The starting design is a 63-residue minibinder that lays two helices against a mostly helical patch of a bacterial DUF1284 domain-containing protein.

Target: MSYINLRPHHFLCIPGYKGYGYSKKFEVNMEKVIKSLTQGVNVKITLGNDDICEHCLSPNSSLCSQAYTEKLDSTVMGILGLKEGEVVDFQEKIDVLKKIMTPLAHQKICKQCVWMKKGLCADTFKK

Starting binder: SMNEPMAEGLKDLARDLFQKGEWKYVDNVLTILEDMAEVEEDQELKDEIRKFVREMREKVAQQ

Modelled complex:
Amino acid sequence: MSYINLRPHHFLCIPGYKGYGYSKKFEVNMEKVIKSLTQGVNVKITLGNDDICEHCLSPNSSLCSQAYTEKLDSTVMGILGLKEGEVVDFQEKIDVLKKIMTPLAHQKICKQCVWMKKGLCADTFKK
Amino acid sequence: SMNEPMAEGLKDLARDLFQKGEWKYVDNVLTILEDMAEVEEDQELKDEIRKFVREMREKVAQQ
């Protein structure tokens, strides 16, 4: 059985994805991942590089602080009660996030993310 | 510190969840905040988070 490997903080990012990213390769891969999730492919909760990180411009990009993204992962795991290696339904967890997350909390939690600073994620959890 | 905006967002989230009666998710968020405080090097931020968690747990216990 195949899975999408997904680190927890990407649950905050995918719902707001607007087709903009680090590179064309990243954008093509993100669209492929989203298609799989829409078709019902389950997520295996992964810490470290996941199927989205595989096609970043550089694993060591200065645009993505490892310490910060690891704290985001821990935060989302805690909010949703996720465990590493757990297999989950993506939309089920997104539905929980849409119920409980607010735009202001999201903005503050993700304040140091380059995409949030550029204003690309502001609408993710608006009603 | 890097944690300060995240802690503020989590405090806001905990307050909103409390007003909505989502006790399970209040507890989840308070546990995150407590873990953040445990490793926080900024003593003022650490104390602020611990005070918030203590006070919110008291409010939850009264429900």

The binder's first helix runs Met6, Leu10, Leu13 and Leu17 across a largely nonpolar target surface that includes Leu72, Ile109, Met101 and Ile100. Its second helix adds Tyr25, Asn28 and Ile32. All structures and binding changes here come from computation, with nothing measured in the lab. Each mutant is compared with the template, the best design so far.

## Mutant 1

Alanine in place of Leu13 makes predicted binding far weaker. The leucine sits in the first helix against target Met101 and Ala105, and the mutant has no reliable pose. A lone methyl group probably leaves that space underfilled. The template stays.

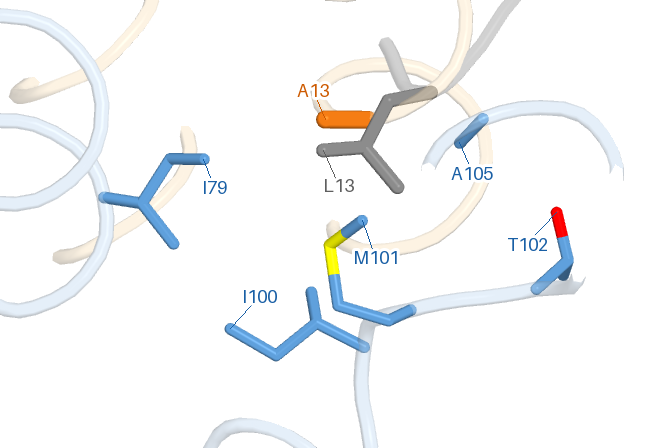
Alanine in place of Leu13 near target Met101 and Ala105, with the old side chain gray, the new one orange and target residues blue. Throughout, dashed lines are the polar contacts of just the one model drawn; only those that persist from model to model count as bonds in the text.

## Mutant 2

With isoleucine in place of Leu13, threonine in place of Leu17 and phenylalanine in place of Tyr25, predicted affinity falls sharply. The original residues cover target Met101, Ala105, Ile100 and Val96. Beta-branched replacements may suit the first helix poorly, but no convincing pose emerges and the cause is unresolved. The edits are dropped.

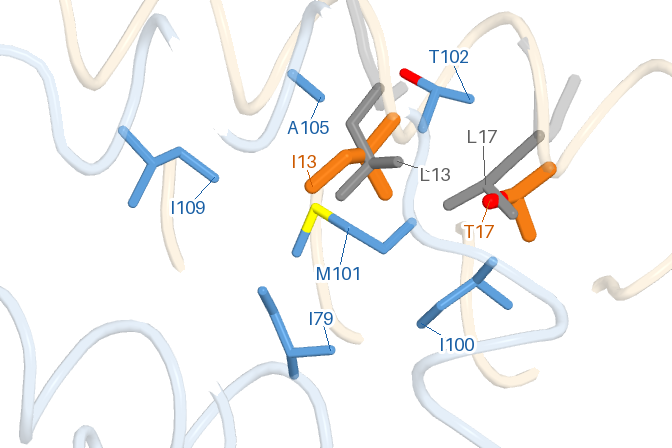
Isoleucine in place of Leu13 and threonine in place of Leu17, near target Ile100, Met101 and Ala105.

## Mutant 3

Phenylalanine in place of Leu10, Leu13 and Leu17 is predicted to destabilize the complex severely. These leucines span the target from Thr75 and Ile109 to Ile100. The rigid rings may be too bulky here, though the model cannot place the mutant with any certainty. The template is unchanged.

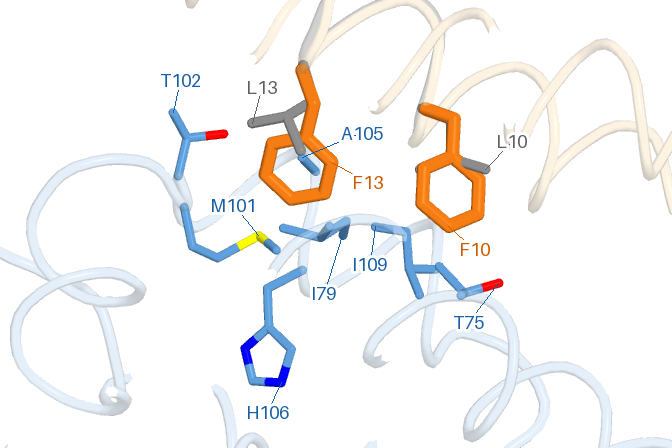
Phenylalanine in place of Leu10 and Leu13, overlaid on the earlier pose near target Thr75, Met101 and Ile109.

## Mutant 4

Asparagine in place of Asp16 and glutamine in place of Lys20 are expected to enhance affinity greatly. In the first helix, Asn16 rests against target Thr102, which the aspartate only grazes. Gln20, like the lysine, just brushes target Lys99. Neutral amides may avoid both desolvating a charge and repelling Lys99, although these small contact changes hardly explain so large a gain. This becomes the template.

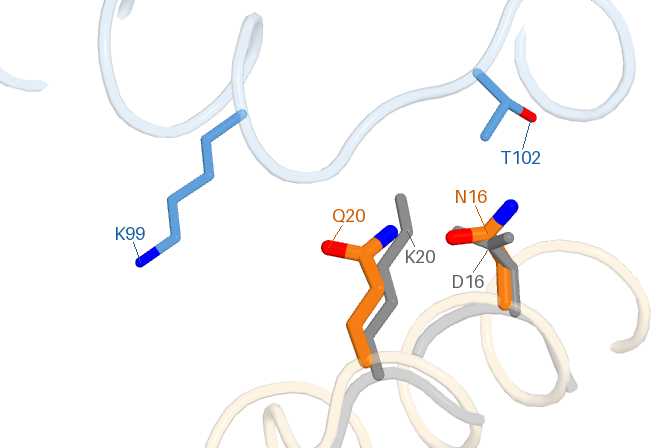
Asparagine in place of Asp16 and glutamine in place of Lys20, beside target Thr102 and Lys99.

## Mutant 5

Predicted affinity rises with glutamine in place of Asn3. This residue, at the start of the first helix, keeps its packing against target Lys71 and adds a hydrogen bond to it. The extra methylene probably gives the amide the necessary reach. The edit is carried forward.

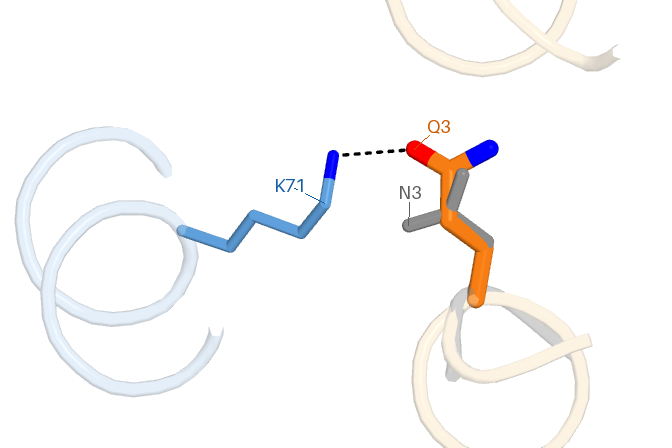
Glutamine in place of Asn3, beside target Lys71.

## Mutant 6

Phenylalanine in place of Leu10 and Leu13, with arginine in place of Asn28, leaves predicted binding much weaker. The edits crowd the leucine sites and remove the amide that hydrogen-bonds to the backbone of target Ile79. Without a trustworthy pose, these possible costs cannot be separated. The template stands.

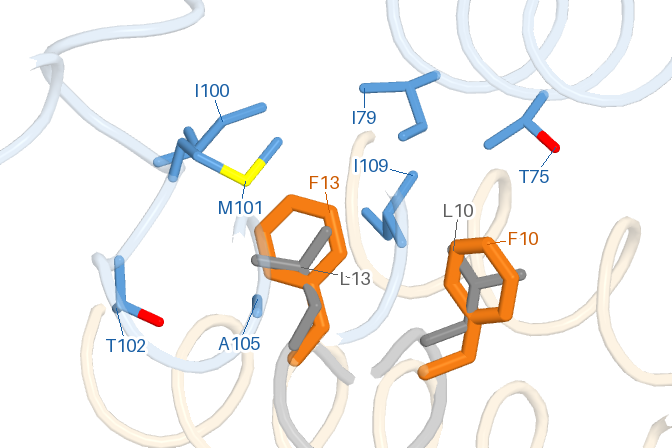
Phenylalanine in place of Leu10 and Leu13, near target Thr75, Ile79, Met101 and Ile109.

## Mutant 7

Lysine in place of Gly21, valine in place of Ile32 and glutamate in place of Val39 together increase predicted affinity. In the second helix, Glu39 forms a salt bridge with target Lys71, where the valine has no lasting contact. Val32 keeps target Thr75 and Gly78 but gives up Ile79, which binder Leu10 and Asn28 now pack against. Position 21, in the loop, stays clear of the target. Charge pairing and repacking could both contribute, and all three edits join the template.

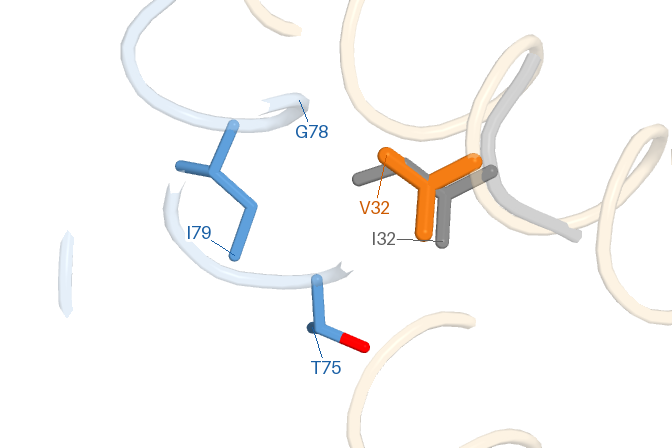
Valine in place of Ile32, near target Thr75, Gly78 and Ile79.

## Mutant 8

Phenylalanine in place of Asp12 and lysine in place of Glu22 leave predicted affinity about the same. Asp12's salt bridge to target Lys108 gives way to ring packing on Thr102, Leu104 and Ala105. In the loop, Glu22's salt bridge to target Lys99 becomes a hydrogen bond to that residue's backbone. The new contacts may offset the old. The template is retained.

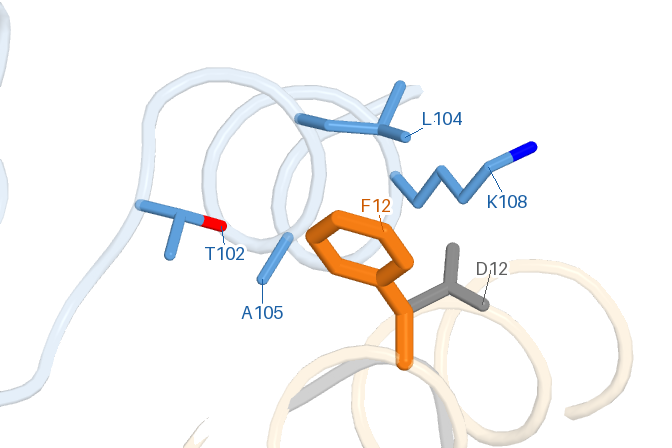
Phenylalanine in place of Asp12, near target Thr102, Leu104, Ala105 and Lys108.

## Mutant 9

Proline in place of Asp12, leucine in place of Gln20 and tryptophan in place of Tyr25 make little difference to predicted binding. Pro12 touches target Leu104, while binder Glu8 takes over the Lys108 salt bridge. Leu20 makes no consistent contact, and Trp25 adds target Leu80 to Val96 and Ile100. Binder Val32 and Met36 gain packing, but Leu10 loses target Thr75. Gains and losses apparently balance, and the edits are not kept.

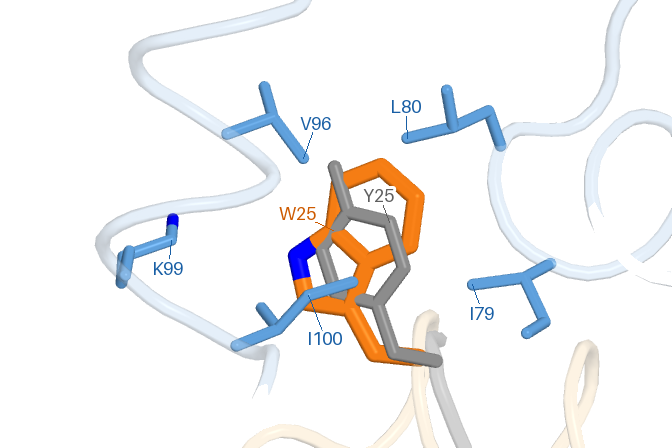
Tryptophan in place of Tyr25, near target Leu80, Val96 and Ile100.

## Mutant 10

Alanine in place of Pro5 and serine in place of Asn28 are expected to reduce affinity. Ala5 still meets target Lys111, but Ser28 loses the hydrogen bond and packing at target Ile79, perhaps because it is too short. Binder Gln3 also lets go of Lys71, and Leu10 of Ile79, while Met2 picks up target Gln112. The template stays.

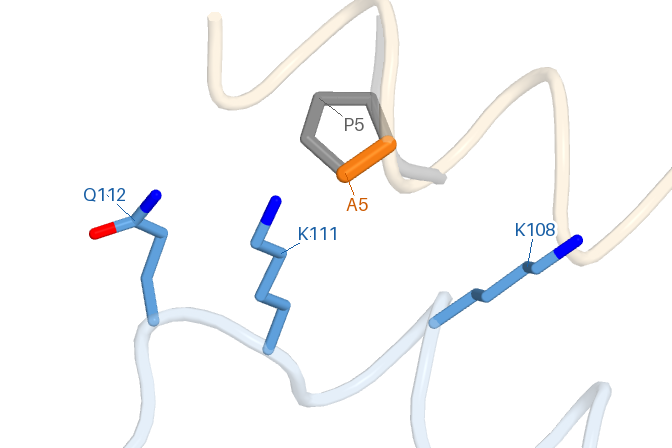
Alanine in place of Pro5, near target Lys108, Lys111 and Gln112.

## Mutant 11

Predicted affinity drops steeply with glycine in place of Met2, methionine in place of Leu10 and isoleucine in place of Leu13. Gly2 trades packing on target Ala67, Tyr68 and Lys71 for a backbone hydrogen bond to Gln112. Met10 keeps target Thr75 and Ile79 but loses Ile109. Ile13 adds target Ile100 to its contacts, yet the lost packing elsewhere probably matters more. None of these edits is kept.

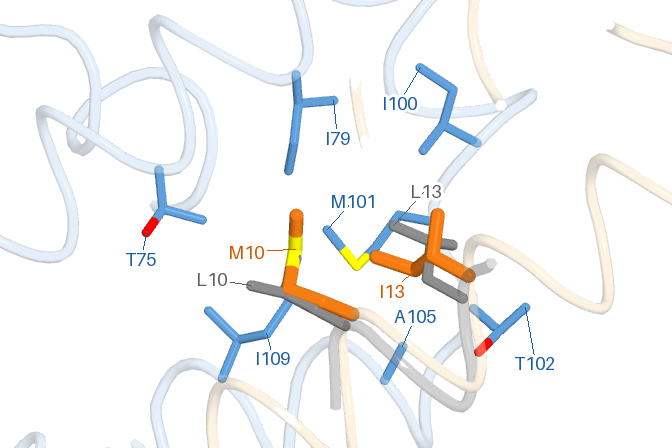
Methionine in place of Leu10 and isoleucine in place of Leu13, near target Ile79, Ile100, Met101 and Ile109.

## Mutant 12

Glutamate in place of Gly9 and glutamine in place of Glu22 are predicted to destabilize the complex greatly, and no reliable pose results. Gly9, in the first helix, skims target Ala105, Lys108 and Ile109, so a long side chain may not fit. Gln22 cannot form the Lys99 salt bridge, but mutant 8 tolerates that loss, making position 9 the likelier cause. The template is unchanged.

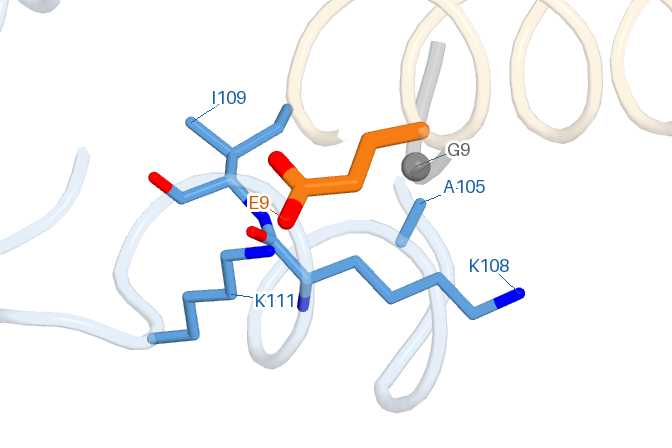
Glutamate in place of Gly9, near target Ala105, Lys108 and Ile109.

## Mutant 13

Glutamate in place of Leu10 causes a large decrease in predicted affinity. It keeps target Thr75 but loses Ile79 and Ile109, and a carboxylate is probably costly between those greasy side chains. Binder Leu13 picks up Ile79, while Met2 and Gln3 lose target Lys71. The leucine stays.

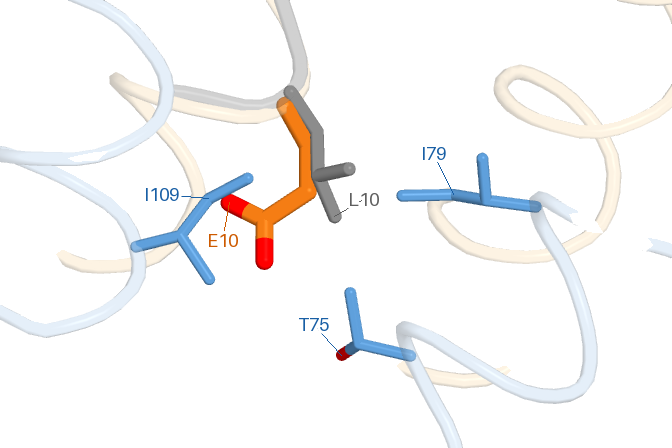
Glutamate in place of Leu10, among target Thr75, Ile79 and Ile109.

## Mutant 14

With serine in place of Pro5, glutamine in place of Met6 and serine in place of Leu10, predicted binding is far weaker. In the template, Pro5 meets target Lys111, Met6 nestles among Tyr68, Lys71, Leu72 and Ile109, and Leu10 also covers Ile109. Polar replacements likely weaken this hydrophobic cluster, though the mutant's placement is uncertain. It is set aside.

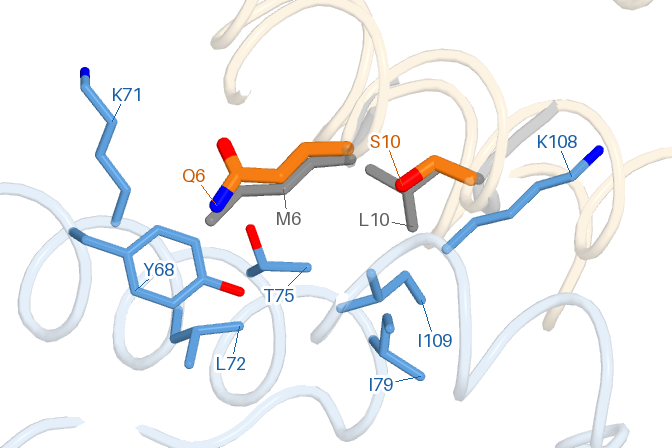
Glutamine in place of Met6 and serine in place of Leu10, overlaid on the earlier pose near target Tyr68, Leu72 and Ile109.

## Mutant 15

Glutamate in place of Pro5, tyrosine in place of Leu13 and methionine in place of Asn28 are expected to reduce affinity drastically. Tyrosine may be too large beside target Met101 and Ala105, and methionine cannot replace the amide's hydrogen bond to Ile79. No dependable pose is available to check either idea. The template stands.

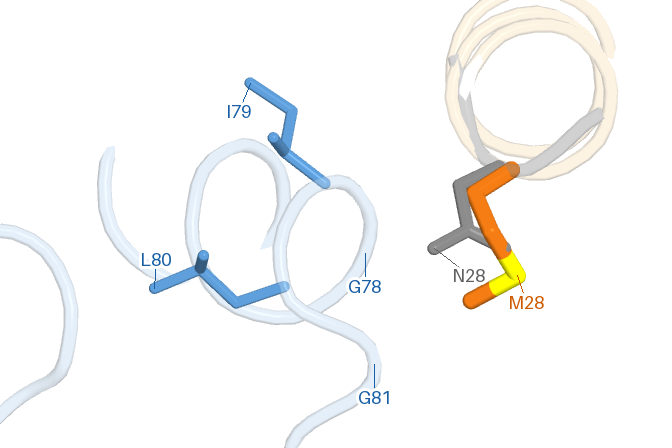
Methionine in place of Asn28, overlaid on the earlier pose near target Gly78, Ile79 and Leu80.

## Mutant 16

Glycine in place of Gln3, lysine in place of Glu22 and serine in place of Tyr25 bring a steep fall in predicted affinity. Gly3 loses target Lys71, and Lys22 only brushes Lys99. Ser25 gives up target Val96 and scarcely reaches Ile100, while binder Asn28 detaches from Ile79. Since Lys22 is tolerated in mutant 8, the shortened side chains are the likelier cause. The edits are discarded.

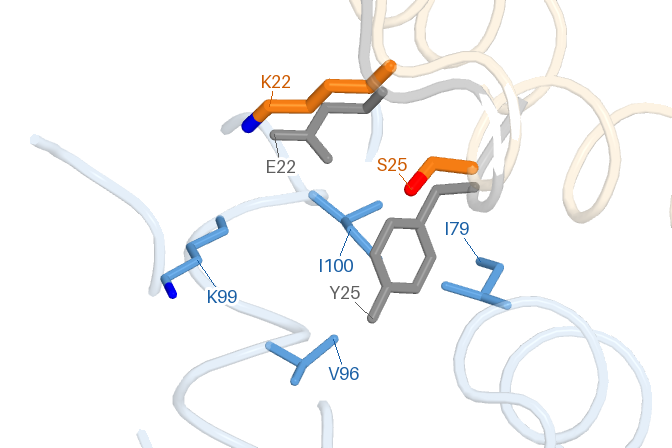
Serine in place of Tyr25 and lysine in place of Glu22, near target Val96, Lys99 and Ile100.

## What the predictions favor

The best design is mutant 7, carrying Gln3, Asn16, Gln20, Lys21, Val32 and Glu39. Its interface is modelled with confidence, and its predicted binding is far stronger than the starting design's.

Final binder: SMQEPMAEGLKDLARNLFQQKEWKYVDNVLTVLEDMAEEEEDQELKDEIRKFVREMREKVAQQ

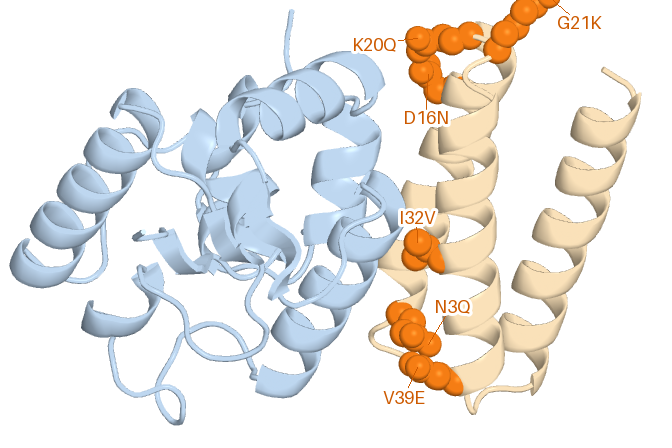
The final complex, with the target pale blue, the binder pale orange and side chains that differ from the start as orange spheres.

The predictions favor a hydrophobic stripe of binder Met6, Leu10, Leu13 and Leu17. The evidence is clearest for Leu10 and Leu13, where single edits are very costly. Binder position 25 seems to need a large aromatic against target Val96 and Ile100, and position 28 an asparagine for the Ile79 backbone.

Around that core, the predictions favor Gln3 and Glu39 reaching target Lys71, Val32 over Thr75 and Gly78, and neutral amides at 16 and 20, though only Gln3's benefit is isolated. Binder positions 12 and 22 look more forgiving. Avoid charge at position 10, shrinking Leu13, aromatic rings in the leucine stripe and, more tentatively, a long side chain at Gly9.